Shaping a nanobody against a Knr4/Smi1-like protein

The target is a Knr4/Smi1-like domain-containing protein from Pseudomonadota, possibly just one domain of it.

Target sequence: MIKQNSFVPYPEAMLPKGFKYPQSYLKLAQSTHAINYDEQYSFPWWFENAESNISEVIDIYFEITGIPNLLPFARNQEWAACFDISDKSGNPKIIVVNLDNTKYYETFENFDTWLKEAENDGW

Starting nanobody: QLQLVESGGGLVQAGGSMRLSCAASRNSGFKKVGWHRQAPGKQRELVAKIKFATINYADSVKGRFTISRDNTKNTVYLQMNSLKVEDTAVYYCAAQEFNSDEIYWGQGTQVTVSS

The site on the target combines nonpolar and aromatic residues (P44, W45, W79, V96, Y104, F108), acidic ones (E106, E117, D121), a loop around Q77, and the terminal W123. Numbering runs sequentially along each chain, without an antibody scheme. Every structure and outcome here comes from computation rather than measurement.

At the start, binder F52 and F98 lie against target W79, while binder K31 and K51 pair with target E106 and E117, respectively. Binder K32, H36, L46, K49, A94 and I103 surround target W123. Each variant is built on, and compared with, the best design so far, called the baseline. Swaps always refer to the binder.

1. G29M with N99V yields a binder predicted to grip the target far less firmly than the baseline. Binder N99 hydrogen-bonds along target Y105 to T107, partly through a side-chain amide that valine lacks. That loss may matter, but the variant has no reliable pose, and the added bulk at 29 could also be responsible.

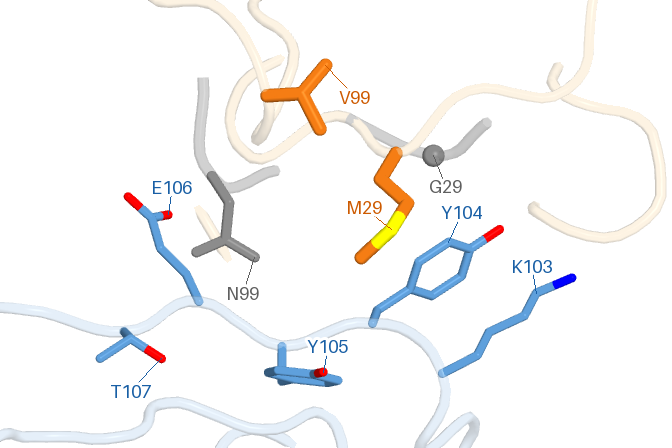
N99V and G29M beside target K103 to T107, with old side chains in gray, new ones in orange and target residues in blue. Throughout, dashed lines are the polar contacts of just the one model drawn; the discussion ignores those that don't recur across predictions.

2. Carrying V33Y and A53N, the binder is predicted to bind far worse than the baseline. Binder V33 only grazes target W123, and binder A53 rests against target N76 and Q77. Both replacements are larger, so crowding is plausible, though there is no dependable model of the complex to show it.

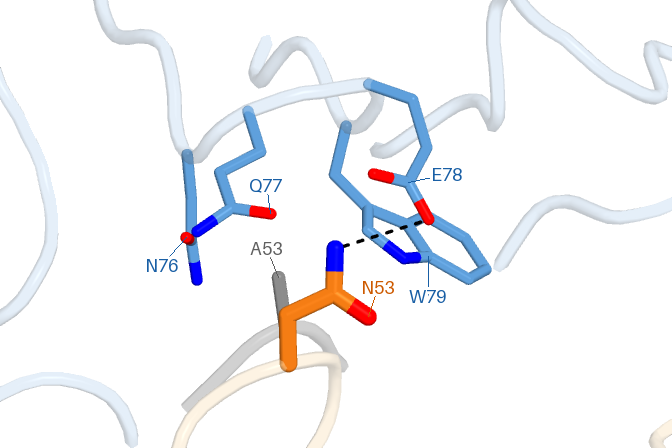
A53N beside target N76, Q77, E78 and W79.

3. Here is what G29F with A53V does: it sharply lowers predicted affinity. A glycine near target Y104 becomes a large aromatic residue, and the alanine against target N76 and Q77 becomes branched. Either position may need to stay small, but the variant cannot be placed with confidence.

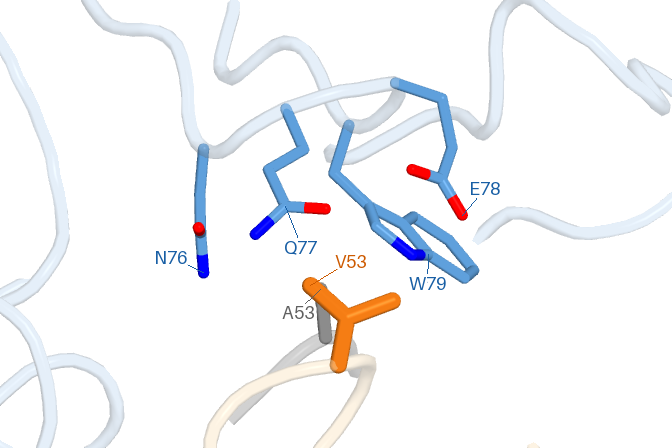
A53V with target residues N76 to W79.

4. Predicted binding after K51S and T54Y deteriorates greatly. Binder K51 forms a salt bridge with target E117 and bonds to the backbone of E117 and N120, whereas the short serine bonds to target D121 instead. Binder Y54 still touches target P44 but gives up threonine's hydrogen bond to target N76. New salt bridges from binder K32 and K49 apparently do not compensate.

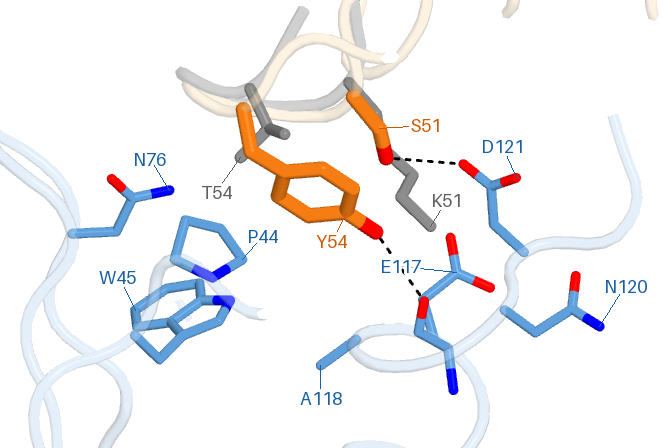
T54Y and K51S with target P44, N76, E117, N120 and D121.

5. K32D and N99K versus the baseline: a large predicted advantage to the baseline. The first swap puts a negative charge near the target's acidic end, and the second replaces the amide bonded along target Y105 to T107 with a long, charged chain. Either could hurt, and no trustworthy pose emerges to tell them apart.

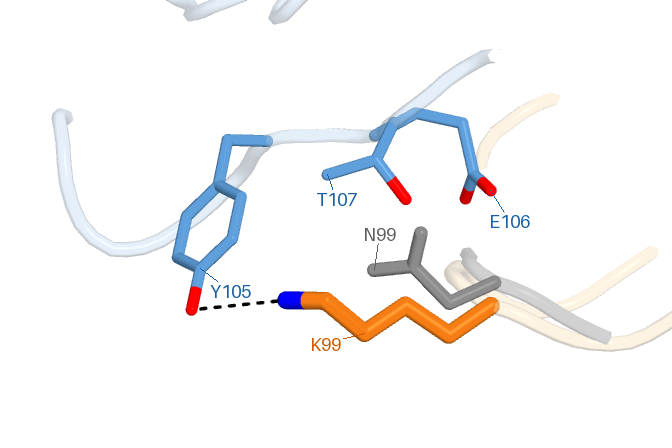
N99K beside target Y105, E106 and T107.

6. K32M yields a binder expected to hold the target about as firmly as the baseline does. Methionine loses lysine's hydrogen bond to the backbone of target W123 but still leans on that residue, which suggests that a long, flexible chain serves here even without a charge. The starting design remains the baseline.

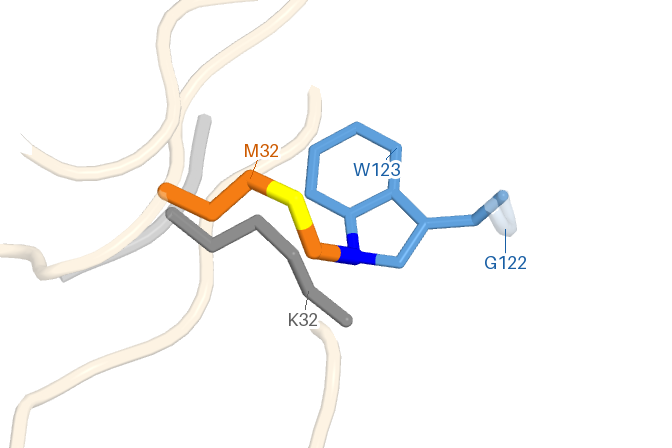
K32M beside target G122 and W123.

7. Carrying I103T, the binder is predicted to bind better than the baseline. Isoleucine offers target W123 only a nonpolar surface, while threonine keeps contact and adds a hydrogen bond. Tryptophan has polar groups as well as a broad ring face, so a small side chain with both a methyl and a hydroxyl plausibly suits it. I103T is carried forward.

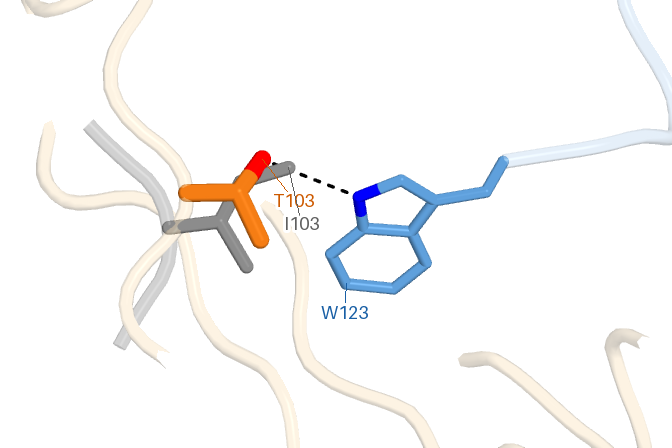
I103T beside target W123.

8. Here is what K32F does: it greatly lowers computed affinity. In this baseline, binder K32 forms a salt bridge with target E117 as well as bonding to the backbone of W123. Phenylalanine touches both without those polar links, and binder H36 loses contact with target W123. Since uncharged methionine is tolerated in variant 6, the rigid ring is a likelier cause than lost charge alone.

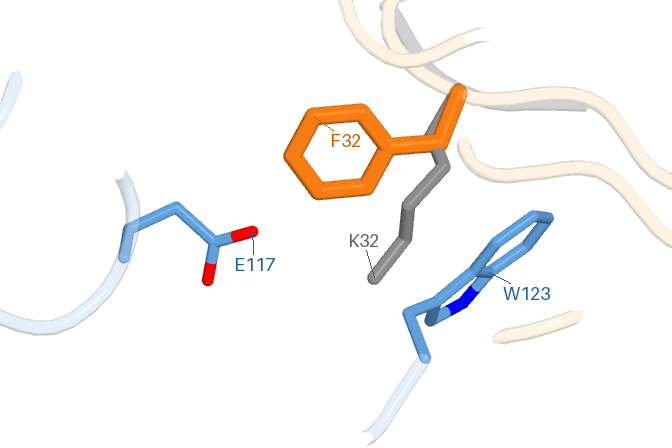
K32F with target E117 and W123.

9. Modelled binding after K49N and E97N deteriorates. Binder K49 lies along target D121 to W123 and bonds to the backbone of N120 and G122, but the shorter asparagine retains only G122 and W123. Lost reach is a reasonable explanation. Binder position 97 makes no lasting target contact in either form, though an indirect effect remains possible.

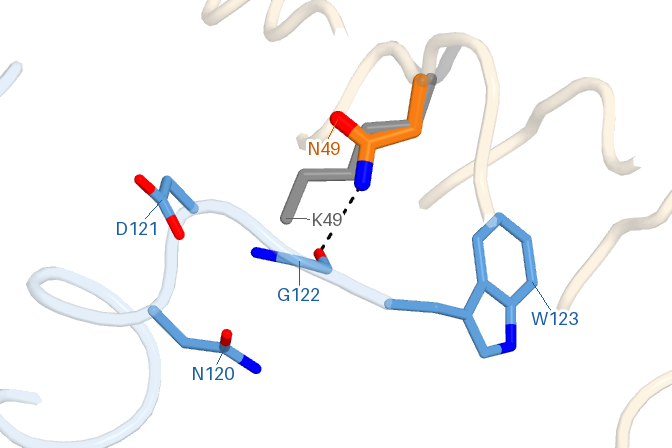
K49N with target N120 to W123.

10. K32M and F98L versus the baseline: the predicted advantage goes to the variant. Binder L98 keeps phenylalanine's contacts with target W79, Y104 and Y105 and adds E106, while binder M32 stays against target W123 without lysine's polar links. Elsewhere, binder N27 gains a hydrogen bond to target Y104, and binder K49 shifts its bonding to target D121, forming a salt bridge. The neutral result for K32M alone points toward F98L, but that comparison uses an earlier baseline. Both swaps are kept.

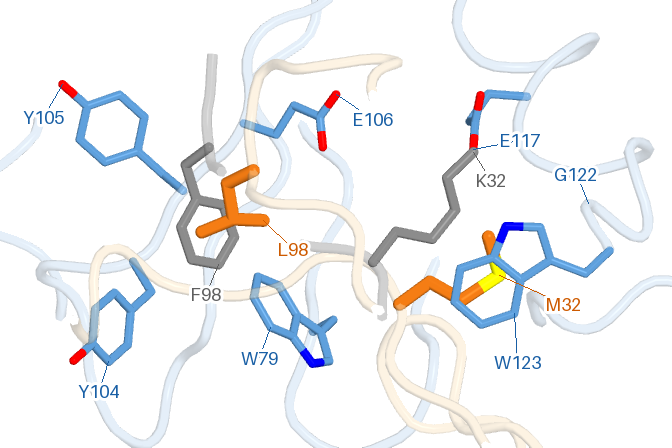
F98L and K32M with target W79, Y104, Y105, E106, E117 and W123.

11. K31R with F52Y yields a binder predicted to grip more firmly than the baseline. Binder Y52 keeps its ring against target W45, W79 and V96 and adds a hydrogen bond to E106, as suits a nonpolar patch with an acid at its edge. Binder R31 retains the salt bridge to target E106 and touches E117, though without lysine's salt bridge there. Neither swap can be credited separately, and both join the baseline.

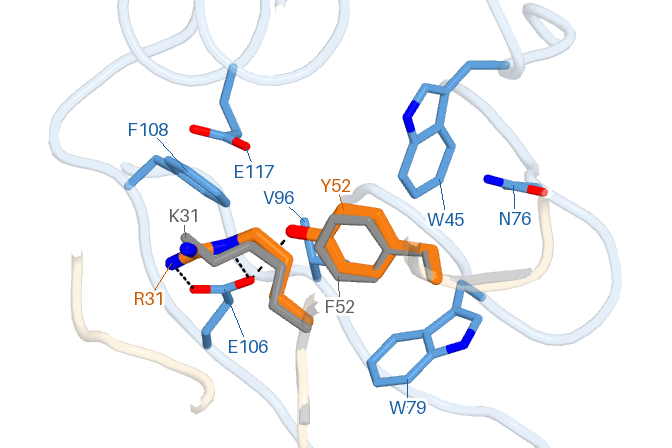
F52Y and K31R with target W45, W79, V96, E106 and E117.

12. Carrying G29L and G34M, the binder is expected to bind worse than the baseline. Binder L29 reaches target K103 and Y104, but binder N27 loses its hold on Y104, and binder M34 finds no steady partner on the target. The leucine may be displacing a more useful interaction, or either glycine may be needed for the binder's own shape.

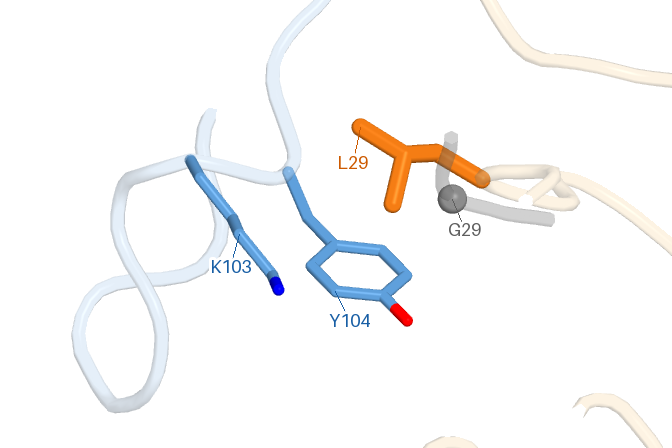
G29L beside target K103 and Y104.

13. Here is what Y52W does: it leaves predicted affinity about the same. Tryptophan preserves the contacts with target W45, W79 and V96 and, like tyrosine, hydrogen-bonds to E106. It also reaches target F108, E117 and A118, so there appears to be room for a larger ring but no evident reward. The baseline keeps Y52.

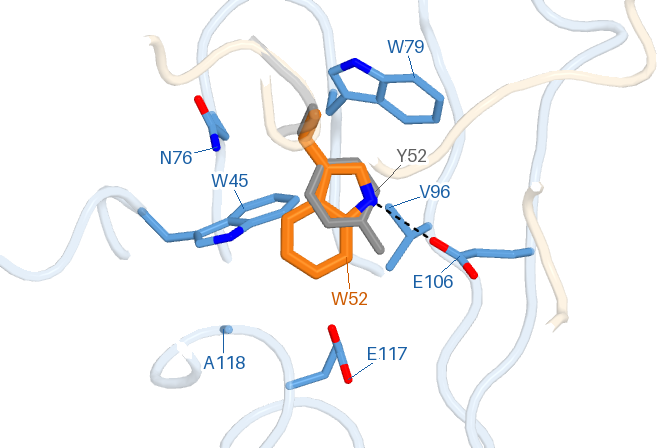
Y52W among target W45, W79, V96, E106, E117 and A118.

14. Computed binding after L98I remains comparable. Isoleucine still meets target Y104, Y105 and E106 but no longer W79, and binder K51 loses its packing against target E117. Position 98 seems to accept either branched aliphatic shape. The baseline keeps L98.

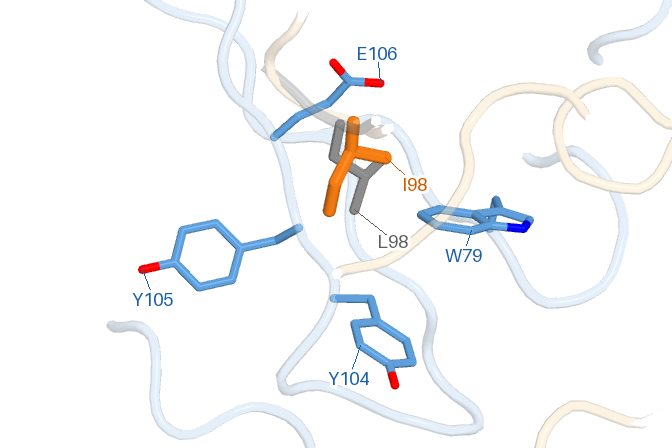
L98I with target W79, Y104, Y105 and E106.

15. S28I and G29W versus the baseline: the prediction favors the baseline by a wide margin. Both original residues only brush target Y104. The variant docks differently, with binder W29 against target I60, Y61, I64 and L99, and binder I28 lacking a stable contact. The bulkier loop may be incompatible with the earlier arrangement.

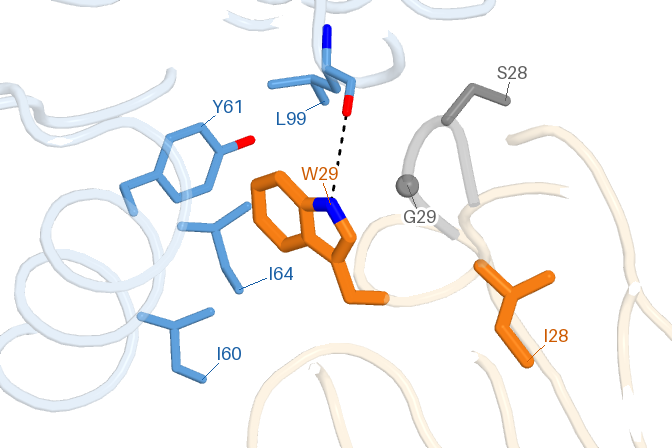
G29W and S28I with target I60, Y61, I64 and L99, the baseline binder overlaid on the variant's pose.

16. G29L with A53V yields a binder predicted to hold far less firmly than the baseline. Binder L29 contacts target W79 and Y104, while binder N27 stops packing against Y104. Binder V53 loses alanine's contact with target N76 and its backbone hydrogen bond to Q77, and the neighboring binder T54 loses its bond to target N76. Valine may be prying this loop away, although the swap at 29 could share the blame.

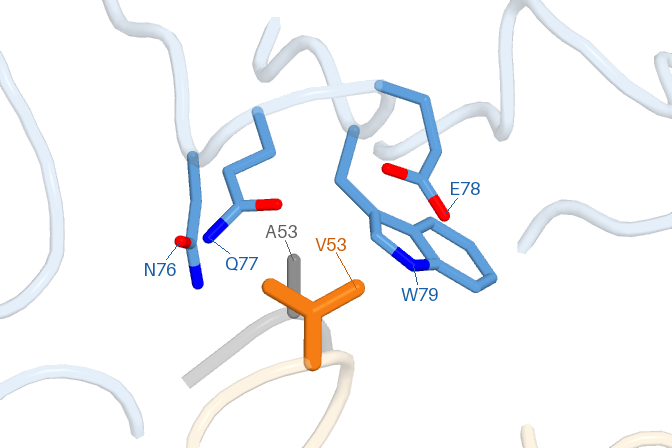
A53V near target N76, Q77, E78 and W79.

17. Carrying N27V and Y52L, the binder is predicted to bind far worse than the baseline. The swaps remove the side chains that hydrogen-bond to target Y104 and E106, including the ring that sits against target W45, W79 and V96. These are plausible costs, but without a credible pose the new contacts are unknown.

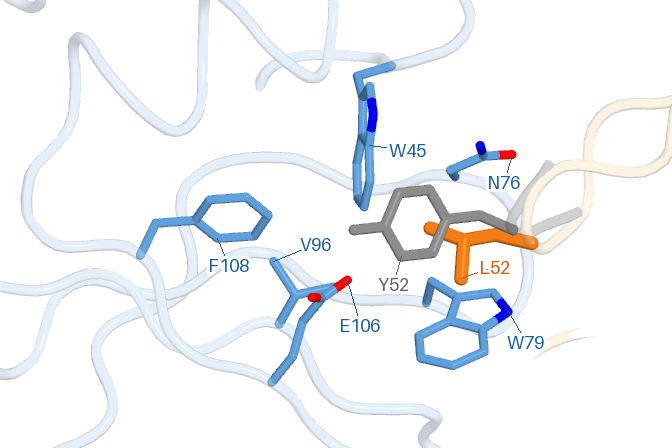
Y52L with target W45, W79, V96, E106 and F108, the variant overlaid on the baseline's pose.

18. Predicted binding after A53G and L98F deteriorates. Binder G53 only skims the target loop where alanine contacts N76 and Q77. Binder F98 touches the same target residues as leucine, but binder N99 loses its bond to the backbone of target Y105, and binder K49 loses its salt bridge to target D121. The result fits a useful methyl at 53, a preference for an aliphatic residue at 98, or both.

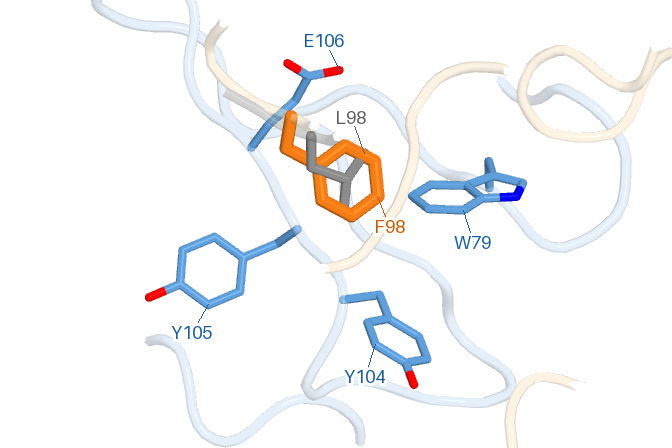
L98F with target W79, Y104, Y105 and E106.

The best design overall is variant 11, which carries K31R, K32M, F52Y, F98L and I103T. It is predicted to bind far better than the starting nanobody, and its interface is modelled with confidence.

Final sequence: QLQLVESGGGLVQAGGSMRLSCAASRNSGFRMVGWHRQAPGKQRELVAKIKYATINYADSVKGRFTISRDNTKNTVYLQMNSLKVEDTAVYYCAAQELNSDETYWGQGTQVTVSS

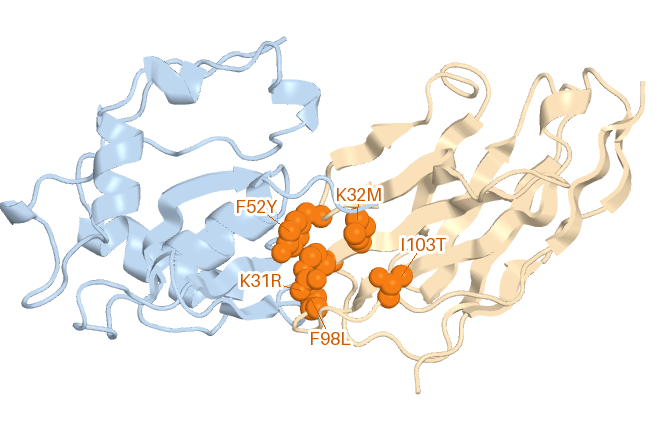
The whole final complex, with the target in pale blue, the binder in pale orange and side chains that differ from the start as orange spheres.

What, then, does this target want? Around target W123, the predictions favor a cradle of binder H36, L46, K49 and A94, completed by a small, polar threonine at 103 and a flexible methionine or lysine at 32. Against target W45, W79 and V96, they favor an aromatic residue at binder 52 that can also hydrogen-bond to target E106, either tyrosine or tryptophan. Beside target Y104 to E106, leucine or isoleucine serves at binder 98.

The favored designs also meet target E106, D121 and E117 with the long, positive side chains of binder R31, K49 and K51. They keep short polar residues at binder N27, T54 and N99 for hydrogen bonds, and alanine at binder 53.

The predictions argue against phenylalanine at binder 32. On the less direct evidence of paired swaps, they also discourage replacing binder G29 with something bulky, enlarging or shrinking A53, shortening K49 or K51, losing the ring at 52, and giving up the small hydrogen-bonding side chains at 27, 54 and 99.